Recognizing a MobA-like NTP transferase domain with a minibinder

A surface that mixes oily side chains, charges of both signs and exposed backbone poses a problem of chemical matching. A binder must cover the nonpolar parts while replacing the water it strips from the polar ones. The target here, a MobA-like NTP transferase domain-containing protein from Candidatus Poseidoniales, offers such a surface to a 91-residue minibinder. All structures and effects on binding described here are a prediction model's estimates, not measurements.

Target sequence: MLKMFVDCLNGCQRRDPAESEGPSWRGFGVFWQNLSGHLTALMKWREVVVMVTVLILAGGKSTRMGQDKAMMRGGVERLVAVARDAGIQRIITLCGAVERSSLFEGEVWPDPASCESLMDVIRWVIREVGDEIQFIPCDAFQLEVSGLKALISSQGGVPLDSNAMRQPLLARCPADWMPKLDANNILSMFADLASLDMGKYTGQMSNFNSPEAMSAG

Starting binder: MFEEIFEQFAQLFERLRELLRKRGQVTLYDRRRHRYYNFSDGNEESIYFYIYFRIRRPFRRYRRRRDLRRLRRDLREEVVEIGDDIARVLQ

Computed backbone of the complex, before any changes:
Amino acid sequence: MLKMFVDCLNGCQRRDPAESEGPSWRGFGVFWQNLSGHLTALMKWREVVVMVTVLILAGGKSTRMGQDKAMMRGGVERLVAVARDAGIQRIITLCGAVERSSLFEGEVWPDPASCESLMDVIRWVIREVGDEIQFIPCDAFQLEVSGLKALISSQGGVPLDSNAMRQPLLARCPADWMPKLDANNILSMFADLASLDMGKYTGQMSNFNSPEAMSAG
Amino acid sequence: MFEEIFEQFAQLFERLRELLRKRGQVTLYDRRRHRYYNFSDGNEESIYFYIYFRIRRPFRRYRRRRDLRRLRRDLREEVVEIGDDIARVLQ
């Protein structure tokens, strides 16, 4: 019993979830039956491992050539796979309107009724998640596992794209950081965070409006 | 008794696995938090993380409060809420 608990725990905590042998789902039941070992492992694991939550921004109704950006070029599904392959365990898709909640696999959060703008959503979700955060806009068509790993490894900041423009919707937000309360636009919300020179990964920070990002068009 | 509570979480996990296997797709709605969980066939790992993060919440509170009675109550509430969410899918 204790050995099965330790084996299950090692599968959950010590390895990249994409590369690790996940816990046996049969062994999952035995894991939950070992109360004292389970409580100890969960508490120790949470105190040592830094948890970064990926937030995919998919709430806009923006269309290009008659297509929802959240569905283009693999859409949110591709970005979820990129995040999983980068080792992220918690991925949340922010779908905007509740009617969009069925479009995306996994954990999906609609906008609260009190949120009227993307700025409101960003303030709310940072407070609600309470962990270190990595934002990803759904139109990050150039983002790959290597660039995302580089962002996650950073101490926090806003990456610069290939035009040396800050991309705040790709921000890596440290724990307990909050956006500026008096900000009146997205860029100014993230003004407290440093610009990140992504080096060889700079091309992965490009947004949808780049001509190179529009291969299907 | 935490052992009973975690056995109930394991039973909920197996109920969701079986439901997903039978239907190919399952959507759970967390009414209290206004959150959706969309599971498809071939993504049973998502069920594991769903249960895991539902359990993680009471433990984060316990880390601050160090109150085992409250931790046990909060975990029981999660079991009931997940069970209710599953029951609504079966209707």
């Amino acid at each position: 019993m204790l050995k099965m608990f330790v084996d299950c725990l090692n599968g959950c905590q010590r390895r990249d979830p994409a590369e690790s042998e996940g816990p046996s789902w049969r062994g999952f039941g035995v894991f939950w039956q070992n109360l004292s070992g389970h409580l100890t492992a969960l508490m120790k694991w949470r105190e040592v491992v830094v948890m970064v939550t990926v937030l995919i921004l998919a709430g806009g109704k923006s269309t290009r050539m008659g297509q929802d950006k959240a569905m283009m070029r693999g859409g949110v599904e591709r970005l979820v796979a990129v995040a999983r392959d980068a080792g992220i365990q918690r991925i949340i898709t922010l779908c905007g309107a509740v009617e969009r909640s069925s479009l995306f696999e996994g954990e999906v959060w609609p906008d609260p009724a009190s949120c009227e703008s993307l700025m409101d959503v960003i303030r709310w979700v940072i407070r609600e998640v309470g962990d270190e955060i990595q934002f990803i806009p759904c139109d990050a068509f150039q983002l790959e596992v290597s660039g995302l790993k580089a962002l996650i490894s950073s101490q926090g900041g806003v990456p610069l794209d290939s035009n040396a423009m800050r991309q705040p919707l790709l921000a890596r937000c440290p724990a307990d950081w909050m956006p500026k309360l008096d900000a009146n636009n997205i860029l100014s919300m993230f003004a407290d965070l440093a610009s990140l020179d992504m080096g060889k990964y700079t091309g992965q920070m490009s947004n949808f409006n780049s001509p190179e990002a529009m291969s299907a068009g | 008794m935490f052992e009973e509570i975690f056995e109930q979480f394991a039973q909920l996990f197996e109920r969701l696995r079986e439901l997903l296997r039978k239907r190919g797709q399952v959507t759970l709605y967390d009414r209290r938090r206004h959150r959706y969980y969309n599971f498809s066939d071939g993504n049973e790992e998502s069920i594991y993380f769903y249960i895991y993060f539902r359990i993680r919440r009471p433990f984060r509170r316990y880390r601050r409060r160090r109150d085992l009675r409250r931790l046990r109550r909060d975990l029981r509430e999660e079991v009931v809420e997940i069970g209710d969410d599953i029951a609504r899918v079966l209707q």

At the outset, the binder's second strand pairs with the target's backbone at Gly106 and Val108, while its first two helices lie against neighboring surfaces. Each mutant is made from the running best and compared with it.

With Arg56 changed to Gly, the predicted interaction is essentially undisturbed. In the binder's second helix, this arginine forms a salt bridge with the target's Asp131 but also lies near the target's positively charged Arg90. Glycine keeps no steady contact, the pose shifts, and the binder's Arg60 also loses its bridge to Asp131. Relief from repulsion may offset the lost attraction. The change is not kept.

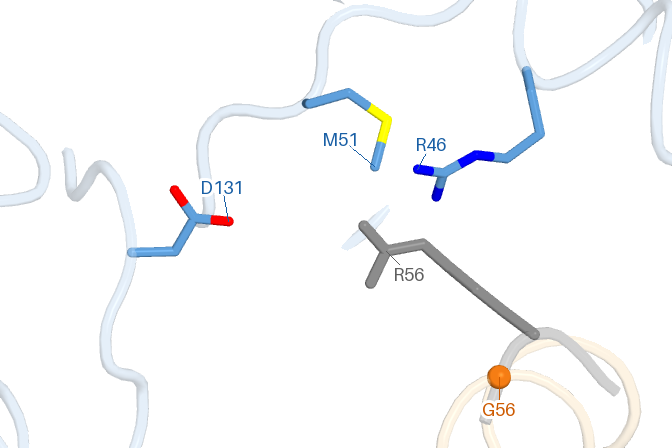
Arg56 to Gly near the target's Arg46, Met51 and Asp131, with the old side chain gray, the new one orange and target residues blue. Dashes in these pictures mark polar contacts in a single prediction; the text follows the consensus of the predictions, so the two can differ.

With Phe39 to Arg in place, the binder is predicted to bind far worse. This second-strand phenylalanine only grazes the target's Glu105, and the mutant cannot be placed with confidence. So slight a contact does not explain the loss; perhaps the ring supports the binder's own fold.

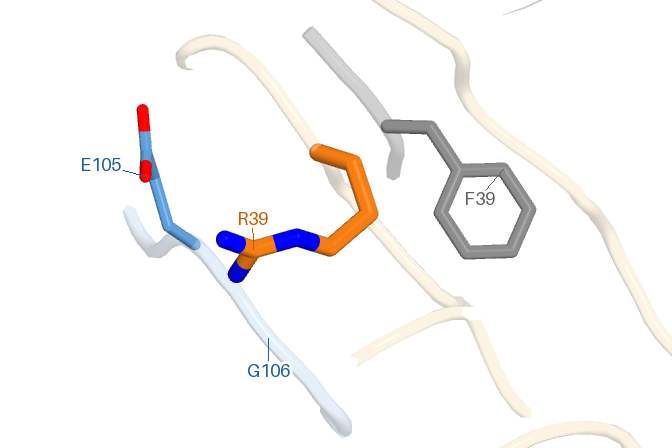
Phe39 to Arg beside the target's Glu105 and Gly106.

For the His34 to Asn mutant, computed binding is stronger than that of the running best. Histidine, in the second strand, rests on the target's Pro110, whereas the smaller asparagine only brushes Pro110 and Asp111 in a shifted pose. No new bond accounts for the gain. This mutant becomes the running best.

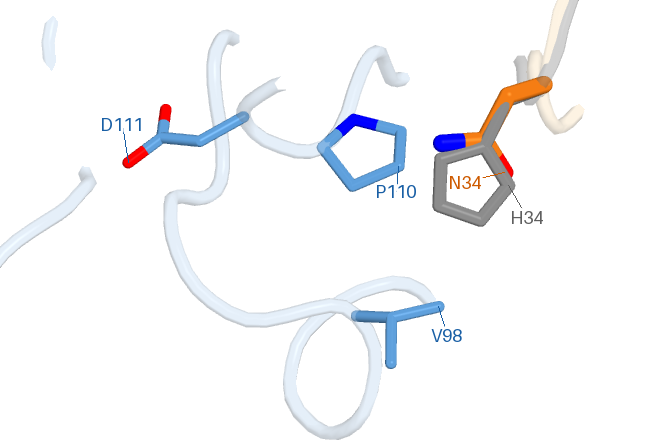
His34 to Asn near the target's Val98, Pro110 and Asp111.

Changing Tyr52 to Phe leaves modelled binding about the same. Without its hydroxyl, this second-helix ring moves from the target's His38 to its Phe5 as the pose adjusts. One ring contact seems to be worth about as much as the other, and Tyr52 stays.

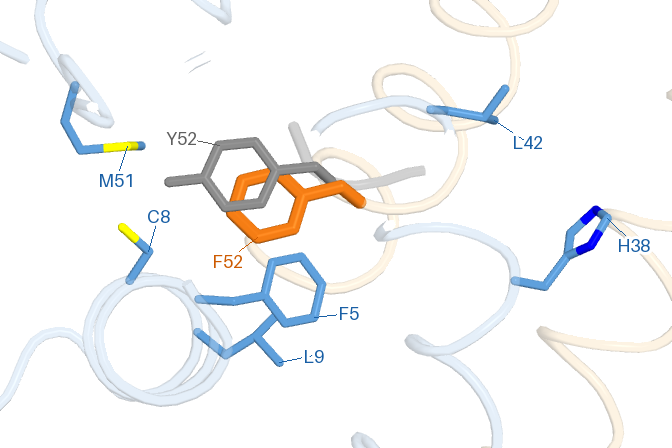
Tyr52 to Phe among the target's Phe5, His38, Leu42 and Met51.

When Asn38 to Phe is put into the binder, predicted affinity falls steeply. From the second strand, asparagine hydrogen-bonds to the backbone of the target's Ser101 and Phe104. Phenylalanine keeps the main-chain pairing with Gly106 and lies against the target's Ser101, Ser102, Glu105 and Val108, but its ring cannot make the amide's bonds. The binder's Ser40 also loses its backbone bond to Glu105. Added packing apparently cannot repay these polar losses.

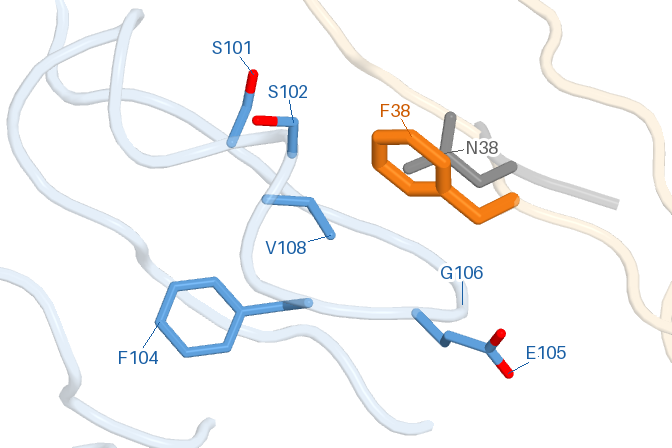
Asn38 to Phe beside the target's Ser101, Phe104, Glu105 and Gly106.

Phe13 to Met and Arg60 to Leu together undermine the predicted interaction. In the first helix, a ring resting on the target's Phe31 gives way to a methionine that scarcely reaches the target's Leu35 and His38. In the second, leucine gives up arginine's salt bridge to Asp131 and hydrogen bond to the Gly130 backbone of the target. Other contacts rearrange, and either change could be responsible.

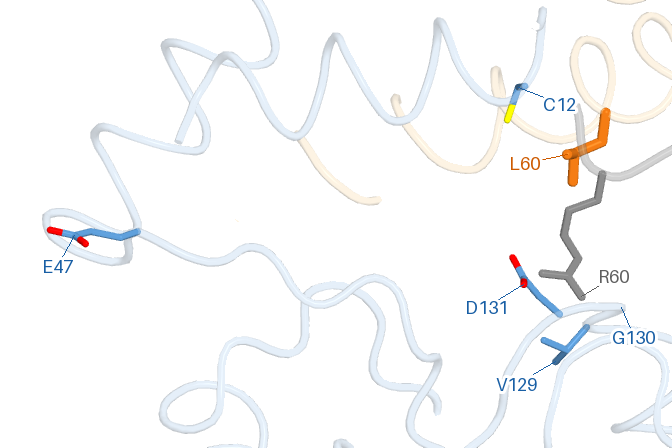
Arg60 to Leu near the target's Val129, Gly130 and Asp131.

Carrying Phe59 to Met and Tyr62 to Leu, both in the second helix, the binder is expected to bind about as well as before. Phe59 lies against the target's Leu9, Leu39 and Leu42, while methionine finds its Phe5 in a shifted pose. Position 62 has no lasting contact either way. This oily patch may accept different nonpolar partners. Neither change is kept.

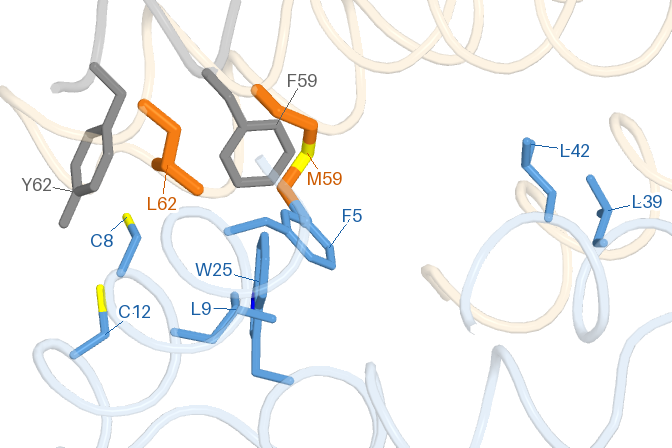
Phe59 to Met and Tyr62 to Leu, with the target's Phe5, Leu9, Leu39 and Leu42.

The mutant combining Glu7 to Asp with Asn34 to Gln is computed to bind more weakly than the running best. Shortening the first-helix acid exchanges packing on the target's Trp32 for a faint touch on its Leu35. The longer amide at position 34 still only skims the target's Pro110. The lost tryptophan contact may matter, but the two effects cannot be separated.

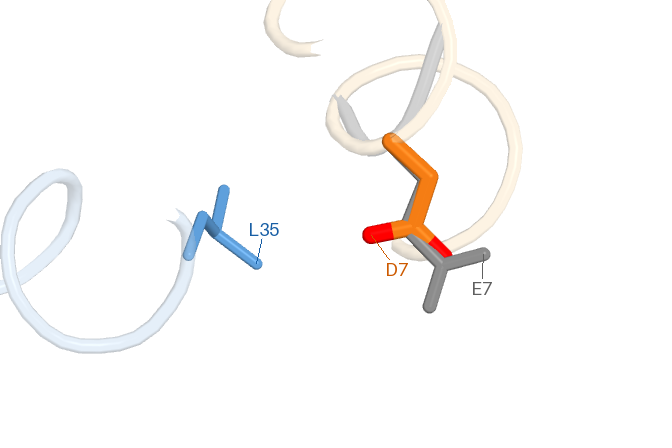
Glu7 to Asp near the target's Leu35, with the old binder laid onto the new pose.

Under Tyr48 to Phe, predicted binding is preserved. This second-helix tyrosine hydrogen-bonds to the target's His38 and to the backbone of its Asn34 and Leu35. Phenylalanine retains only the packing against the target's Phe31. Those hydrogen bonds may be worth little more than bonds to water. The running best keeps its tyrosine.

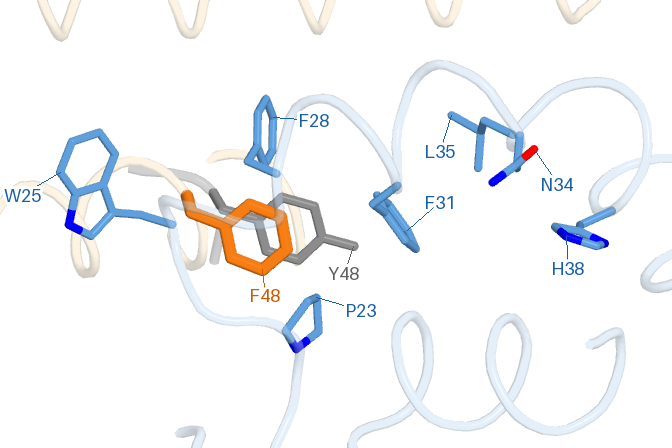
Tyr48 to Phe among the target's Phe31, Asn34, Leu35 and His38.

When the binder takes on Tyr37 to Val and Glu45 to Leu, expected affinity drops sharply. Tyr37, on the pairing strand, packs against and hydrogen-bonds to the target's Glu107, and Glu45, in the second helix, rests on the target's Trp25. No reliable pose emerges for the mutant. Valine lacks tyrosine's reach and hydroxyl, a plausible cause, although the leucine may contribute.

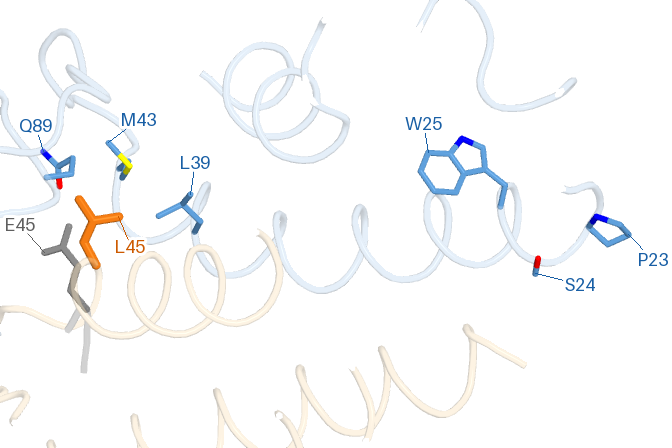
Glu45 to Leu near the target's Pro23, Ser24 and Trp25.

With Phe2 to Tyr and Asn38 to Gly, the modelled interaction is severely undermined. Phe2, in the first helix, contacts the target's Leu9 and Asn10; tyrosine finds no steady partner. Glycine preserves the main-chain pairing but has no side chain to bond with the target's loop. The binder's Tyr37 also loses its hydrogen bond to Glu107, and Ser40 its backbone bond to Glu105. This fits a role for Asn38 in steadying the strand, without isolating it.

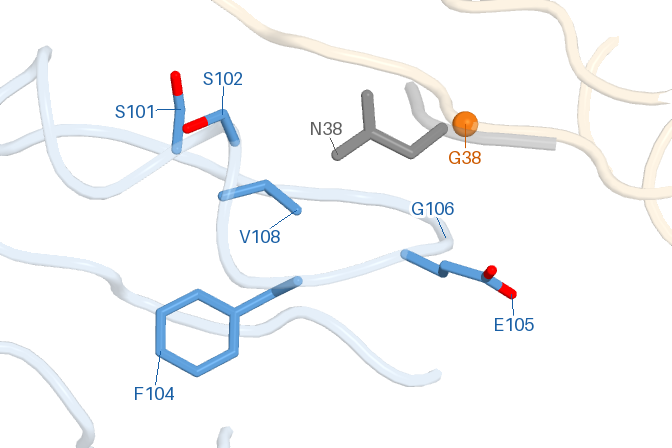
Asn38 to Gly beside the target's Ser101, Phe104, Glu105 and Gly106.

With Phe49 to Asn and Tyr52 to Phe in place, the binder is predicted to bind better. At position 49 of the second helix, a ring that merely packs against the target's Gln89 becomes an amide that also hydrogen-bonds to it. The pose shifts, and ring 52 leaves the target's His38 for its Leu42, Met51 and Gln89. Since Tyr52 to Phe alone made little difference, the gain probably needs Asn49, by itself or in partnership. Both changes enter the running best.

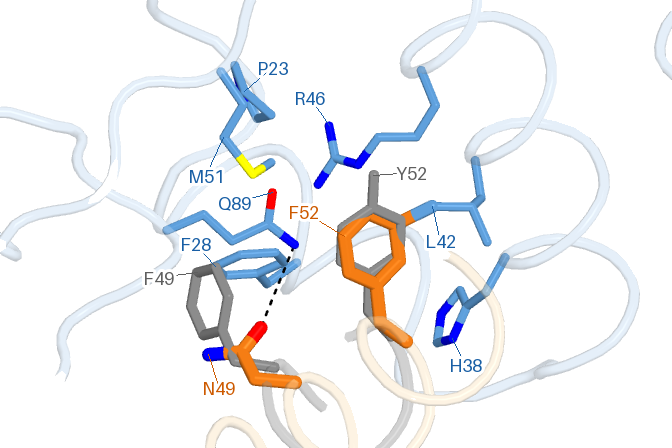
Phe49 to Asn and Tyr52 to Phe near the target's His38, Leu42, Met51 and Gln89.

For Asn38 to Phe paired with Gln91 to Arg, computed binding is far weaker than that of the running best. Position 91, at the binder's end, stays clear of the target. The ring at 38 again replaces hydrogen bonds with packing, and the binder's Asn43 loses its bond to the target's Glu105, while Phe52 slips off Leu42 and Gln89. The earlier single mutant points to position 38 as the likely cause.

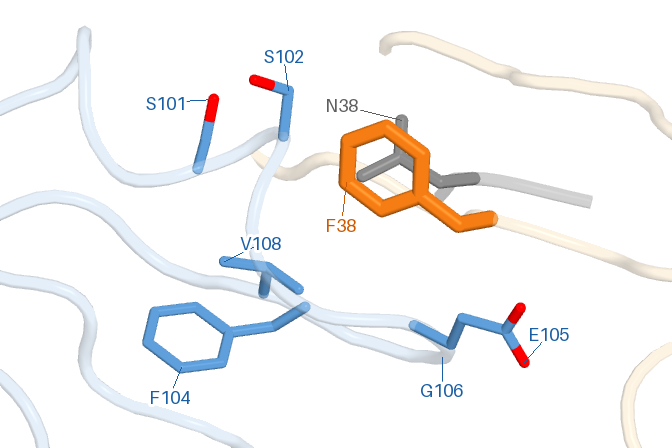
Asn38 to Phe against the target's Ser101, Ser102, Glu105 and Val108.

Changing Asn38 to His diminishes predicted binding. Histidine hydrogen-bonds to the side chain and backbone of the target's Ser101, but misses the backbone of its Phe104, and the binder's Asn43 lets go of Glu105. A polar ring seems to imitate the amide in part, which could explain a smaller penalty than with phenylalanine.

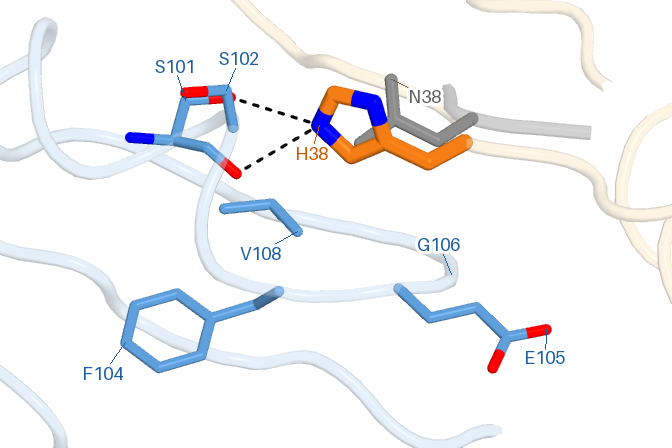
Asn38 to His beside the target's Ser101, Phe104 and Glu105.

When Tyr36 to Phe is introduced, predicted affinity holds. Either ring, projecting from the second strand, lies against the target's Val98, Ser101 and Pro110, and the main-chain bond to its Val108 persists. The hydroxyl appears dispensable, and the change is not adopted.

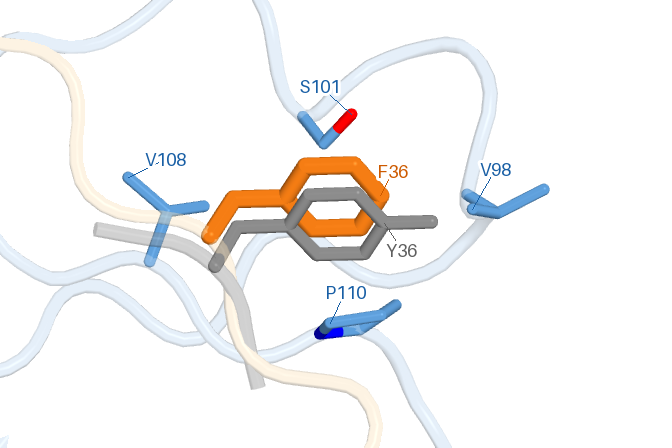
Tyr36 to Phe among the target's Val98, Ser101, Val108 and Pro110.

Asn38 to Phe together with Arg66 to Gly greatly weakens the predicted interaction. The binder's Arg66 sits in a loop with no steady target contact, whereas Asn38 bonds to the backbone of the target's Ser101 and Phe104. The mutant's pose is too uncertain to interpret. Losing the amide is again the likely cause, though glycine could also loosen the binder.

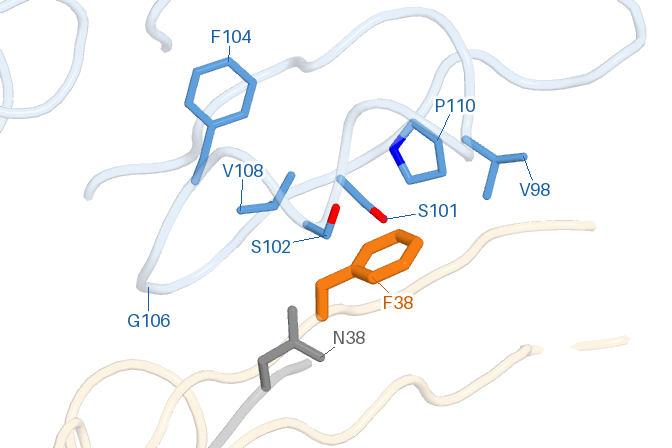
Asn38 to Phe near the target's Ser101, Phe104, Gly106 and Val108.

The best design overall carries His34 to Asn, Phe49 to Asn and Tyr52 to Phe. It has a confidently modelled interface and is predicted to bind better than the starting binder.

Final binder: MFEEIFEQFAQLFERLRELLRKRGQVTLYDRRRNRYYNFSDGNEESIYNYIFFRIRRPFRRYRRRRDLRRLRRDLREEVVEIGDDIARVLQ

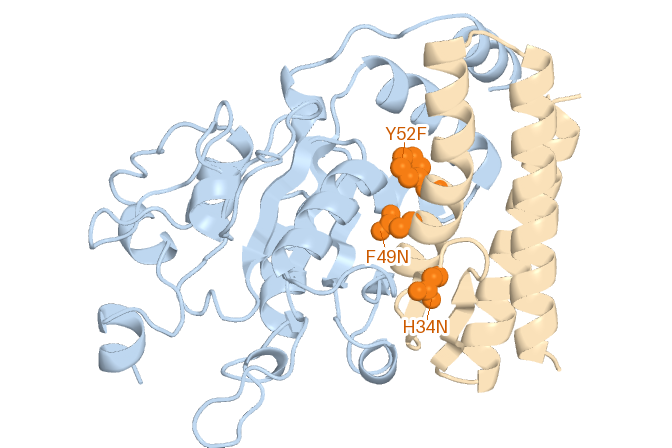
The final complex, with the target pale blue, the binder pale orange and the side chains that differ from the start as orange spheres.

The predictions favor a binder strand paired with the target's Gly106 and Val108. Its most clearly supported requirement is Asn38, whose compact amide bonds to the backbone of the target's Ser101 and Phe104. Around it, the favored design has either aromatic ring at 36, Tyr37 toward the target's Glu107, Ser40 and Asn43 toward its Glu105, and Arg35 toward its Glu128. Phe39 is best retained despite its slight contact, and asparagine is preferred to histidine at 34.

On the helical side, the predictions favor Asn49 facing the target's Gln89 together with Phe52 against its Leu42 and Met51. The binder's Phe2, Phe6, Tyr48, Phe53, Ile55 and Phe59 cover largely nonpolar surface, with some latitude seen at 48 and 59. Arginines 56, 60 and 63 meet the target's Asp131 and Glu47, though Arg56 appears expendable. The changes most clearly disfavored are arginine at 39 and any tested replacement of Asn38, above all a nonpolar ring that trades hydrogen bonds for bulk.